# Redesigning a minibinder against a WxL domain

The site on this WxL domain-containing protein from Bacillota consists largely of β-strands, with polar backbone groups lying beside hydrophobic and charged side chains. A binder must replace the hydrogen bonds that water makes there while also fitting the surrounding surface.

Target sequence: MALGNPVVTWYNNTNTTNVTNWNLGVVDADNDPTLTETQFVIWNNRGGNVAVKSMEQCTITTKDSAGGLNLPLVKETWVQARCDSMGETMFDSTTLIGATFDATGGNWKPKEHVIRAEDSAVGTGVIAGNINTGTLTTIADKQNFSKVTLRMKIPPSATAGNVDFLVRVYYTIL

Starting 75-residue minibinder: MSKLELLPGDEYVPLPPALAEEMEREARENGDPIPIQSLNLPPGLAAMSPEEKDEFYRRVLENWRREQAARRAAR

In silico complex, binder last:
């Protein structure tokens, strides 16, 4: 029987609540461009009793609500992502995600950050699809999840209003 | 004084099967990555009119194709 496709879920930092959004509430960009850091646990096949395909070449970025790059949050890289599971502990210019302008082609292109599972043995960009307990504790669990911390810094020039955006994990299957 | 409300989508909503199949087929033919998972989908997708959904999914497909073409050019 062929393996099914990856089953991707996001959990809070304590691995207790399945999350579907990164809700930052109301932010006053003029007086306090708040730096908000939130860690997520990104799983493939959490607690699954049947193995699925691995997620390969994994990256994380932001998009506009239709999966494009046409949003100040994206083009101005308001969000940074570090992969805690890779041992990253700092935010810097390499952790900016969203989009960057490609002057050669005259177009915007994605600016992505590589992520991988907690267990480095899976390899760069890989989150495995093994049978696992979903509790963060076993070797199989550590092959199937990645801890990623997101940080938002909203520039003082940001326009008031609702900002709808996506945080996207991009991957391939073999 | 400006205030921002960052209220991303309430839940993950999978793509319609026909669109997902089309994107998957195109990706295989071109050696592109498949599939894509996202956090923070737009709110109220179910409340869109049929015309609004059609336009939204058209933009989704258009953005995906543009991105995949750029990835191929970089290989």
């Amino acid at each position: 029987m062929a393996l099914g496709n990856p089953v991707v879920t996001w959990y809070n930092n304590t691995n207790t609540t399945n999350v579907t959004n990164w809700n930052l509430g109301v932010v006053d960009a003029d007086n306090d461009p708040t730096l908000t850091e939130t860690q997520f646990v990104i799983w493939n096949n959490r607690g699954g009793n049947v193995a699925v395909k691995s997620m390969e070449q994994c990256t994380i970025t932001t998009k506009d609500s239709a999966g494009g790059l046409n949003l100040p949050l994206v083009k101005e890289t308001w969000v940074q992502a570090r992969c805690d599971s890779m041992g990253e502990t700092m935010f810097d210019s390499t952790t900016l995600i969203g989009a960057t302008f490609d002057a050669t082609g005259g177009n915007w292109k994605p600016k992505e950050h590589v992520i991988r599972a907690e267990d480095s043995a899976v390899g760069t960009g890989v989150i495995a699809g093994n049978i696992n307990t979903g509790t963060l504790t076993t070797i199989a669990d550590k092959q199937n999840f990645s801890k990623v911390t997101l940080r938002m810094k909203i520039p003082p020039s940001a326009t008031a209003g609702n900002v709808d955006f996506l945080v996207r994990v991009y991957y391939t299957i073999l | 004084m400006s205030k921002l409300e960052l209220l991303p989508g309430d839940e993950y909503v999978p793509l319609p099967p026909a669109l997902a199949e089309e994107m998957e087929r195109e990706a295989r033919e071109n050696g592109d990555p498949i599939p894509i998972q996202s956090l923070n989908l737009p709110p109220g997708l179910a409340a869109m009119s049929p015309e609004e959904k059609d336009e939204f999914y058209r933009r989704v497909l258009e953005n995906w194709r543009r991105e995949q073409a750029a990835r191929r050019a970089a290989r």

All structures and outcomes here were computed, and none was measured. Each variant was built on the current lead, the best design up to that point, and compared with it.

## E5I and P42Q

Replacing E with I at position 5 and P with Q at position 42 improved predicted binding. E5 had paired its backbone with target G161 and V163. I5 instead paired with target V27 and packed against I154 and A160, taking over contacts from binder L4. This suggests that the strand shifted register, bringing isoleucine into hydrophobic surroundings. Q42 also moved from target S65 to L166, so either replacement may have contributed. Both were carried forward.

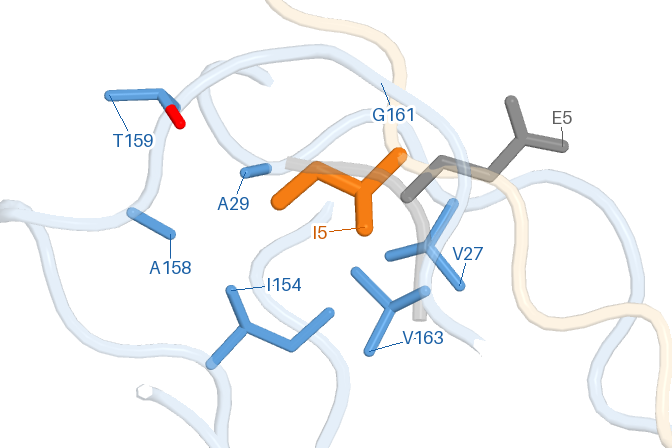
E5I near target V27, I154 and G161, with the old binder laid onto the new pose; close-ups show old side chains in gray, new ones in orange and target residues in blue. In every panel, a dashed line is a polar contact in that particular model; the text counts only contacts that most of the models share.

## P8K and S38T

With P to K at position 8 and S to T at position 38, predicted binding was essentially unchanged. Unlike proline, lysine has a backbone NH to donate, and K8 paired with target V163 and F165 in place of a bond to N23. T38, however, nearly lost contact with target R168. The lead stayed.

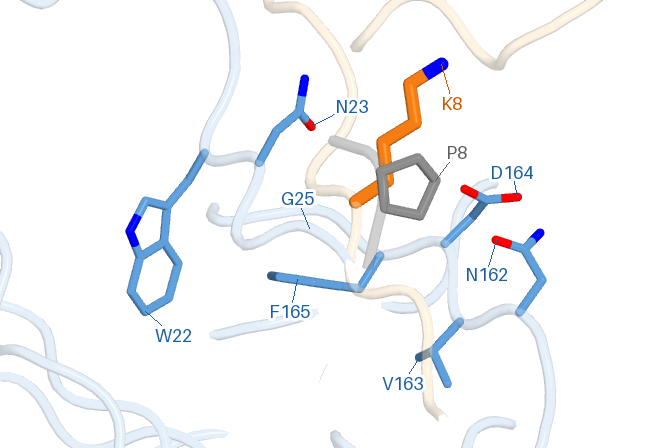
P8K beside target N23, V163 and F165.

## E11Y and N63G

The combination of E to Y at position 11 and N to G at position 63 was predicted to be very harmful. Binder N63 had hydrogen-bonded to the backbone of target A66, while E11 only grazed T20 and N21. Glycine removes that bonding side chain and can destabilize a helix, but the variant could not be placed reliably, leaving the cause uncertain.

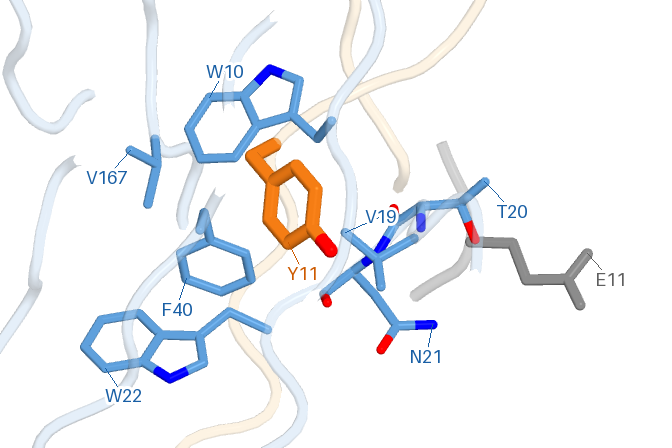
E11Y near target W10, W22 and F40, with the variant laid onto the earlier design's pose.

## D10N, E11V and E67G

Predicted binding was weaker after D to N at position 10, E to V at position 11 and E to G at position 67. Asparagine removed a negative charge that had been near target D164, but glycine removed the acid that formed a salt bridge with target K63. The pose was too uncertain to separate the effects.

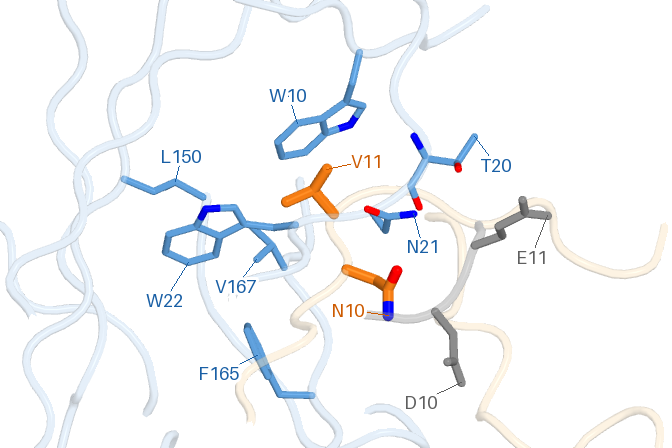
E11V and D10N near target W22, F165 and V167, with the variant laid onto the earlier design's pose.

## E11F and Y12D

Changing E to F at position 11 and Y to D at position 12 left predicted binding about the same. F11 nestled among target W10, V19, W22, F40 and V167, and took over Y12's backbone bond to T20. D12 formed a salt bridge with target R168. The contacts do not explain why such complementary chemistry brought no gain, and neither replacement was kept.

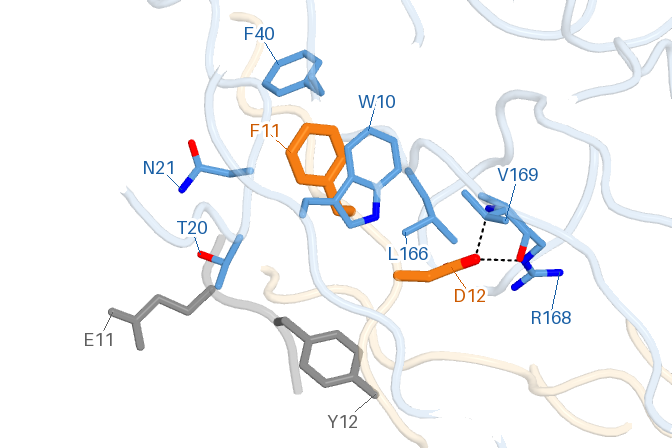
E11F and Y12D near target W10, F40 and R168, with the old binder laid onto the new pose.

## E24N and E67W

The modelled interface deteriorated sharply with E to N at position 24 and E to W at position 67. E24 had hydrogen-bonded to target N5, and tryptophan cannot reproduce E67's salt bridge with target K63. Either change could matter, but no dependable pose emerged.

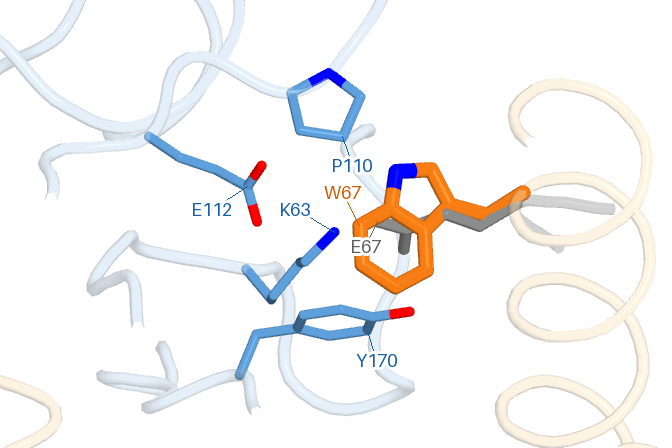
E67W near target K63, E112 and Y170, with the variant laid onto the earlier design's pose.

## Q37E and E67L

Q to E at position 37, together with E to L at position 67, greatly reduced predicted binding. Q37 had only brushed target V8 and Y171, so the missing charge opposite target K63 was again a suspect, although the complex was too uncertain to confirm this.

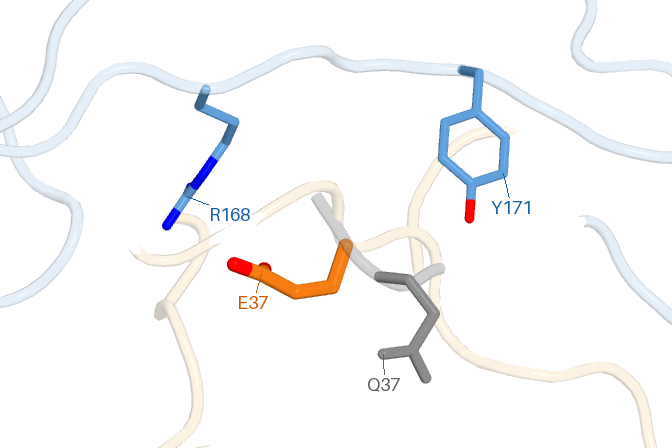
Q37E near target R168 and Y171.

## P8K, E11F and I36G

Predicted binding was stronger with P to K at position 8, E to F at position 11 and I to G at position 36. K8 again paired with target V163 and F165, and F11 again reached the hydrophobic pocket around W22. Where I36 had scarcely met target Y171, G36 formed a backbone hydrogen bond, perhaps helped by glycine's flexibility. K8 and F11 had each appeared in neutral variants, so the gain might reflect their combination, G36 or both. This variant became the current lead.

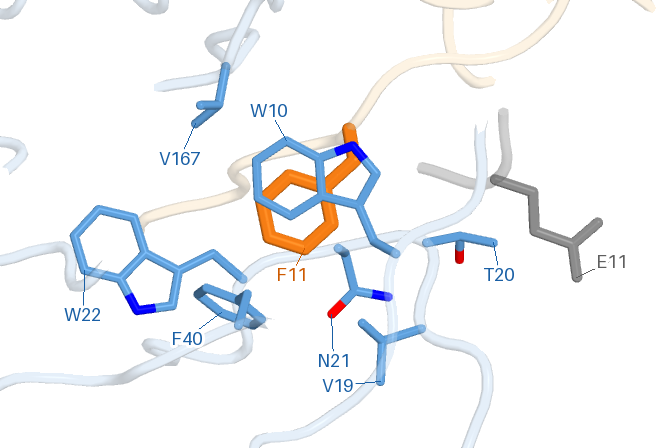
E11F among target W10, W22, F40 and V167, with the old binder laid onto the new pose.

## L6A and Y12D

The modelled interface improved with L to A at position 6 and Y to D at position 12. A6 gave up packing on target G25 and V26 but kept the backbone bonds to G161 and V163, suggesting that bulk was dispensable here. Y12 by now made little contact, whereas D12 formed a salt bridge with target R168, which binder E67 relinquished. Both replacements were kept.

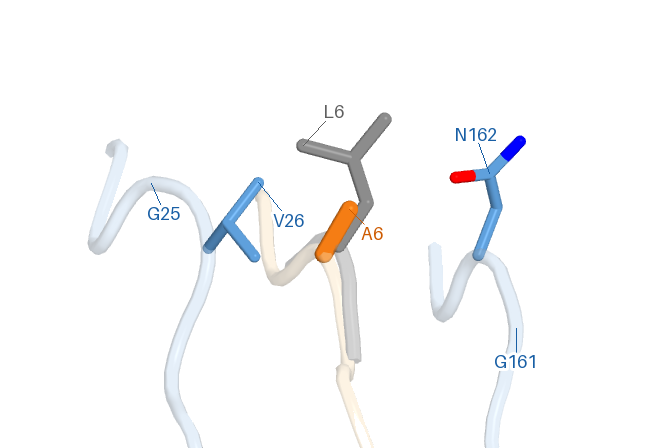
L6A beside target G25, V26, G161 and N162.

## P35M and Q37F

Introducing P to M at position 35 and Q to F at position 37 made predicted binding much weaker. M35 gained packing on target Y170, and F37 on R168 and Y170, but Q37's hydrogen bonds to target N5 and Y171 disappeared. The added hydrophobic contact apparently could not compensate for a rearranged loop.

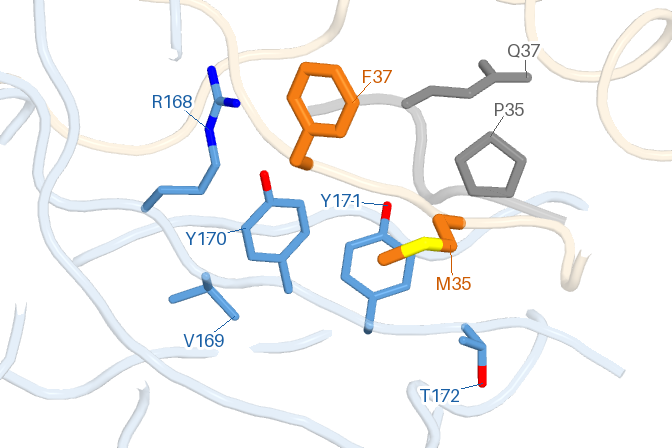
Q37F and P35M near target R168, Y170 and Y171, with the old binder laid onto the new pose.

## I5L, G9L and R59A

A large drop in predicted binding followed I to L at position 5, G to L at position 9 and R to A at position 59. L5 traded target A29 and T159 for W78 and A160, while binder L7 lost W78. L9 added packing on target W22, F165 and V167, and A59 largely let go of A66. Crowding along the strand is possible, but no single cause stood out.

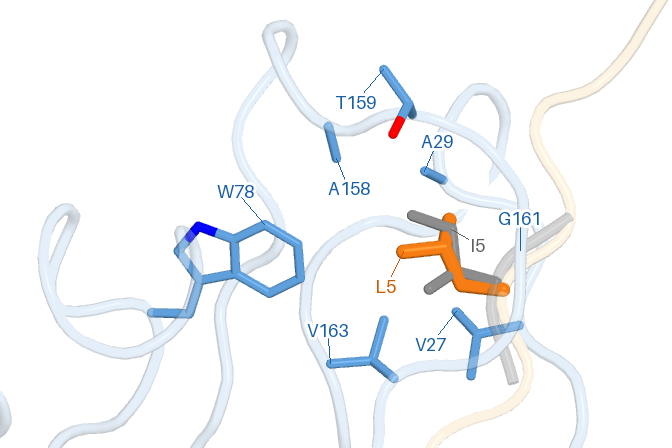
I5L near target V27, A29, W78 and V163.

## G9N and I34F

G to N at position 9 and I to F at position 34 were predicted to be strongly harmful together. N9 pressed against target W22 and F165, binder L7 lost its backbone bond to target L24, and F34 lost the one to I173. As with leucine, a side chain at position 9 may have disturbed the neighboring strand residues.

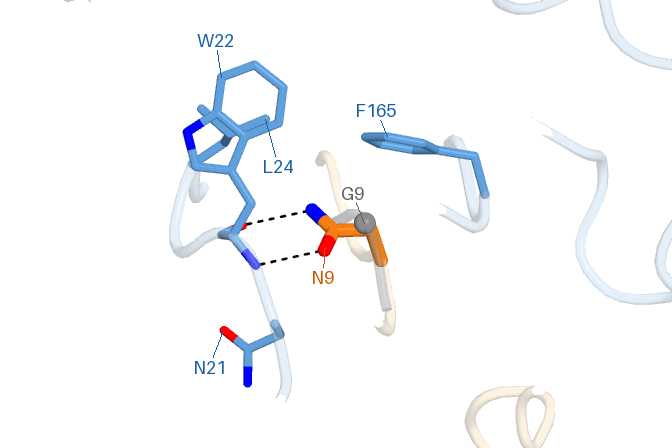
G9N beside target W22, L24 and F165.

## P33Q and N63T

Predicted binding improved with P to Q at position 33 and N to T at position 63. P33 had rested on target T172; Q33 hydrogen-bonded to E112 and packed on Y170. The backbone bond to target Y171 passed from binder G36 to I34. T63 lost the bond to target A66, so the repositioned loop seems the likelier source of the gain, though it was not tested alone. Both replacements joined the lead.

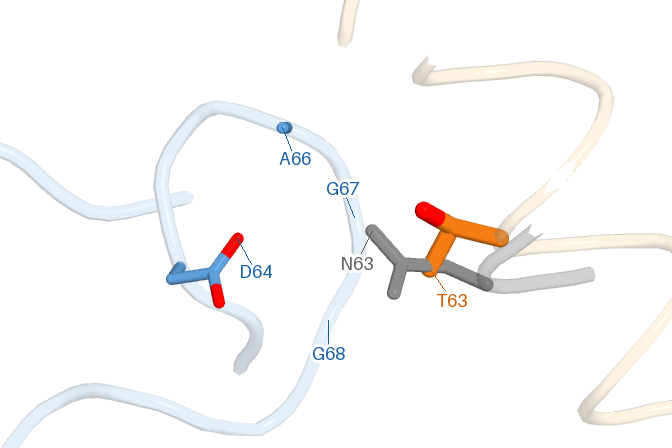
N63T near target A66, G67 and G68.

## K8L and E67R

With K to L at position 8 and E to R at position 67, predicted binding fell steeply. K8 had lain against polar target N21 and N23, a questionable setting for leucine. Arginine at 67 would put a positive charge opposite target K63. Without a trustworthy pose, both explanations remained tentative.

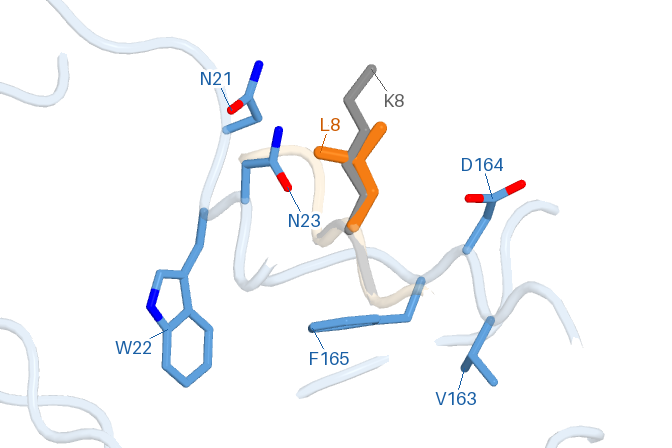
K8L near target N21, N23 and F165.

## L7M and F11Y

L to M at position 7 and F to Y at position 11 left predicted binding far weaker. M7 kept most of leucine's contacts, exchanging target V27 for F165. Y11 gained a hydrogen bond to the backbone of target N21 but lost V167. These modest changes explain the large effect poorly, though both hydrophobic sites may be sensitive to shape.

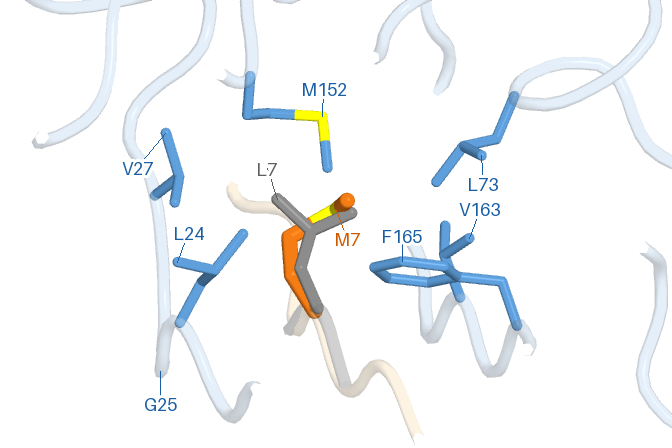
L7M among target L24, V27, M152 and F165.

## L4R and A6Q

Swapping L for R at position 4 and A for Q at position 6 was predicted to be harmless but brought no gain. R4 lost packing on target D28, Q6 added V26, and both preserved their backbone bonds. These side chains probably face outward. The lead was retained.

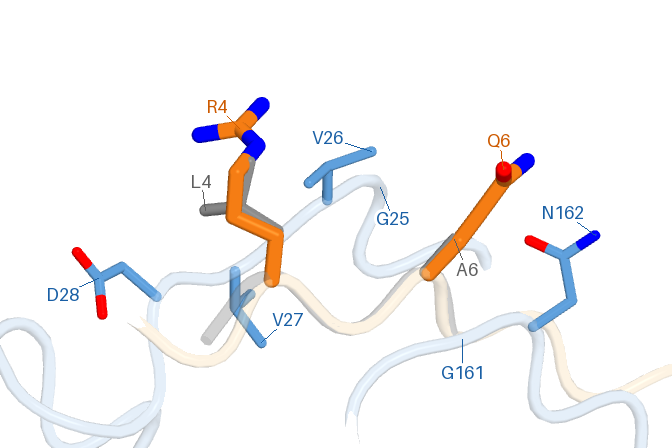
A6Q and L4R near target V26, D28 and G161.

## L7A, D12S and I34V

Predicted binding was reduced by L to A at position 7, D to S at position 12 and I to V at position 34. A7 no longer reached target V27, W78, I154 or V163, S12 lost the R168 salt bridge, and V34 lost packing on I173. Each smaller side chain may have contributed.

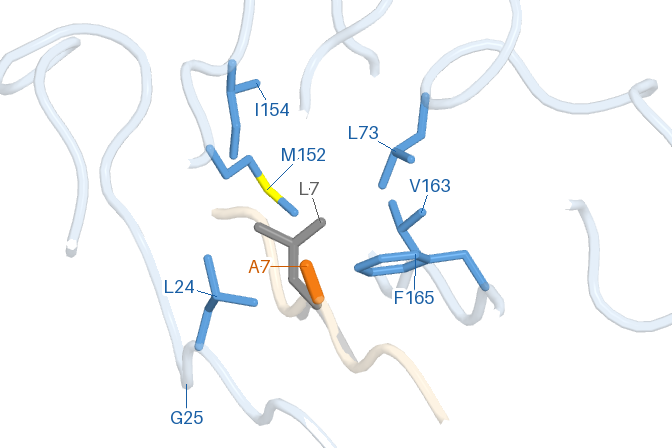
L7A among target L24, M152, I154 and V163.

## What this target wants from a binder

The best design carried E5I, L6A, P8K, E11F, Y12D, P33Q, I36G, P42Q and N63T. It had a confidently modelled interface and much stronger predicted binding than the start.

Final sequence: MSKLIALKGDFDVPLPPALAEEMEREARENGDQIPGQSLNLQPGLAAMSPEEKDEFYRRVLETWRREQAARRAAR

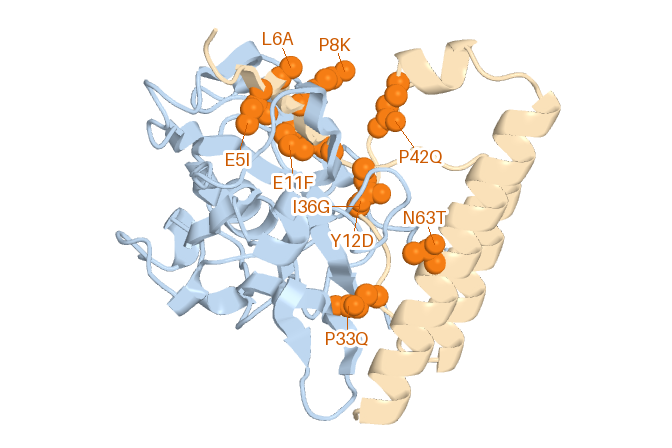
The final complex, with the target pale blue, the binder pale orange and side chains that differ from the start as orange spheres.

The predictions favor a binder strand that pairs with the target on both sides, along T20 to A29 and G161 to V167. Binder I5, L7 and F11 supply hydrophobic packing. Positions 4 and 6 tolerate polar side chains, position 8 suits a residue with a backbone NH, and position 9 appears best left as glycine.

Elsewhere, the models favor acids at binder positions 12 and 67, facing target R168 and K63, a hydrogen-bonding side chain at 33, and a loop whose backbone pairs with target V169 and Y171.

The predictions argue against replacing E67, altering L7 or F11, or adding large hydrophobic residues at positions 34, 35 and 37. Because every variant combined replacements, these preferences remain inferences about individual positions.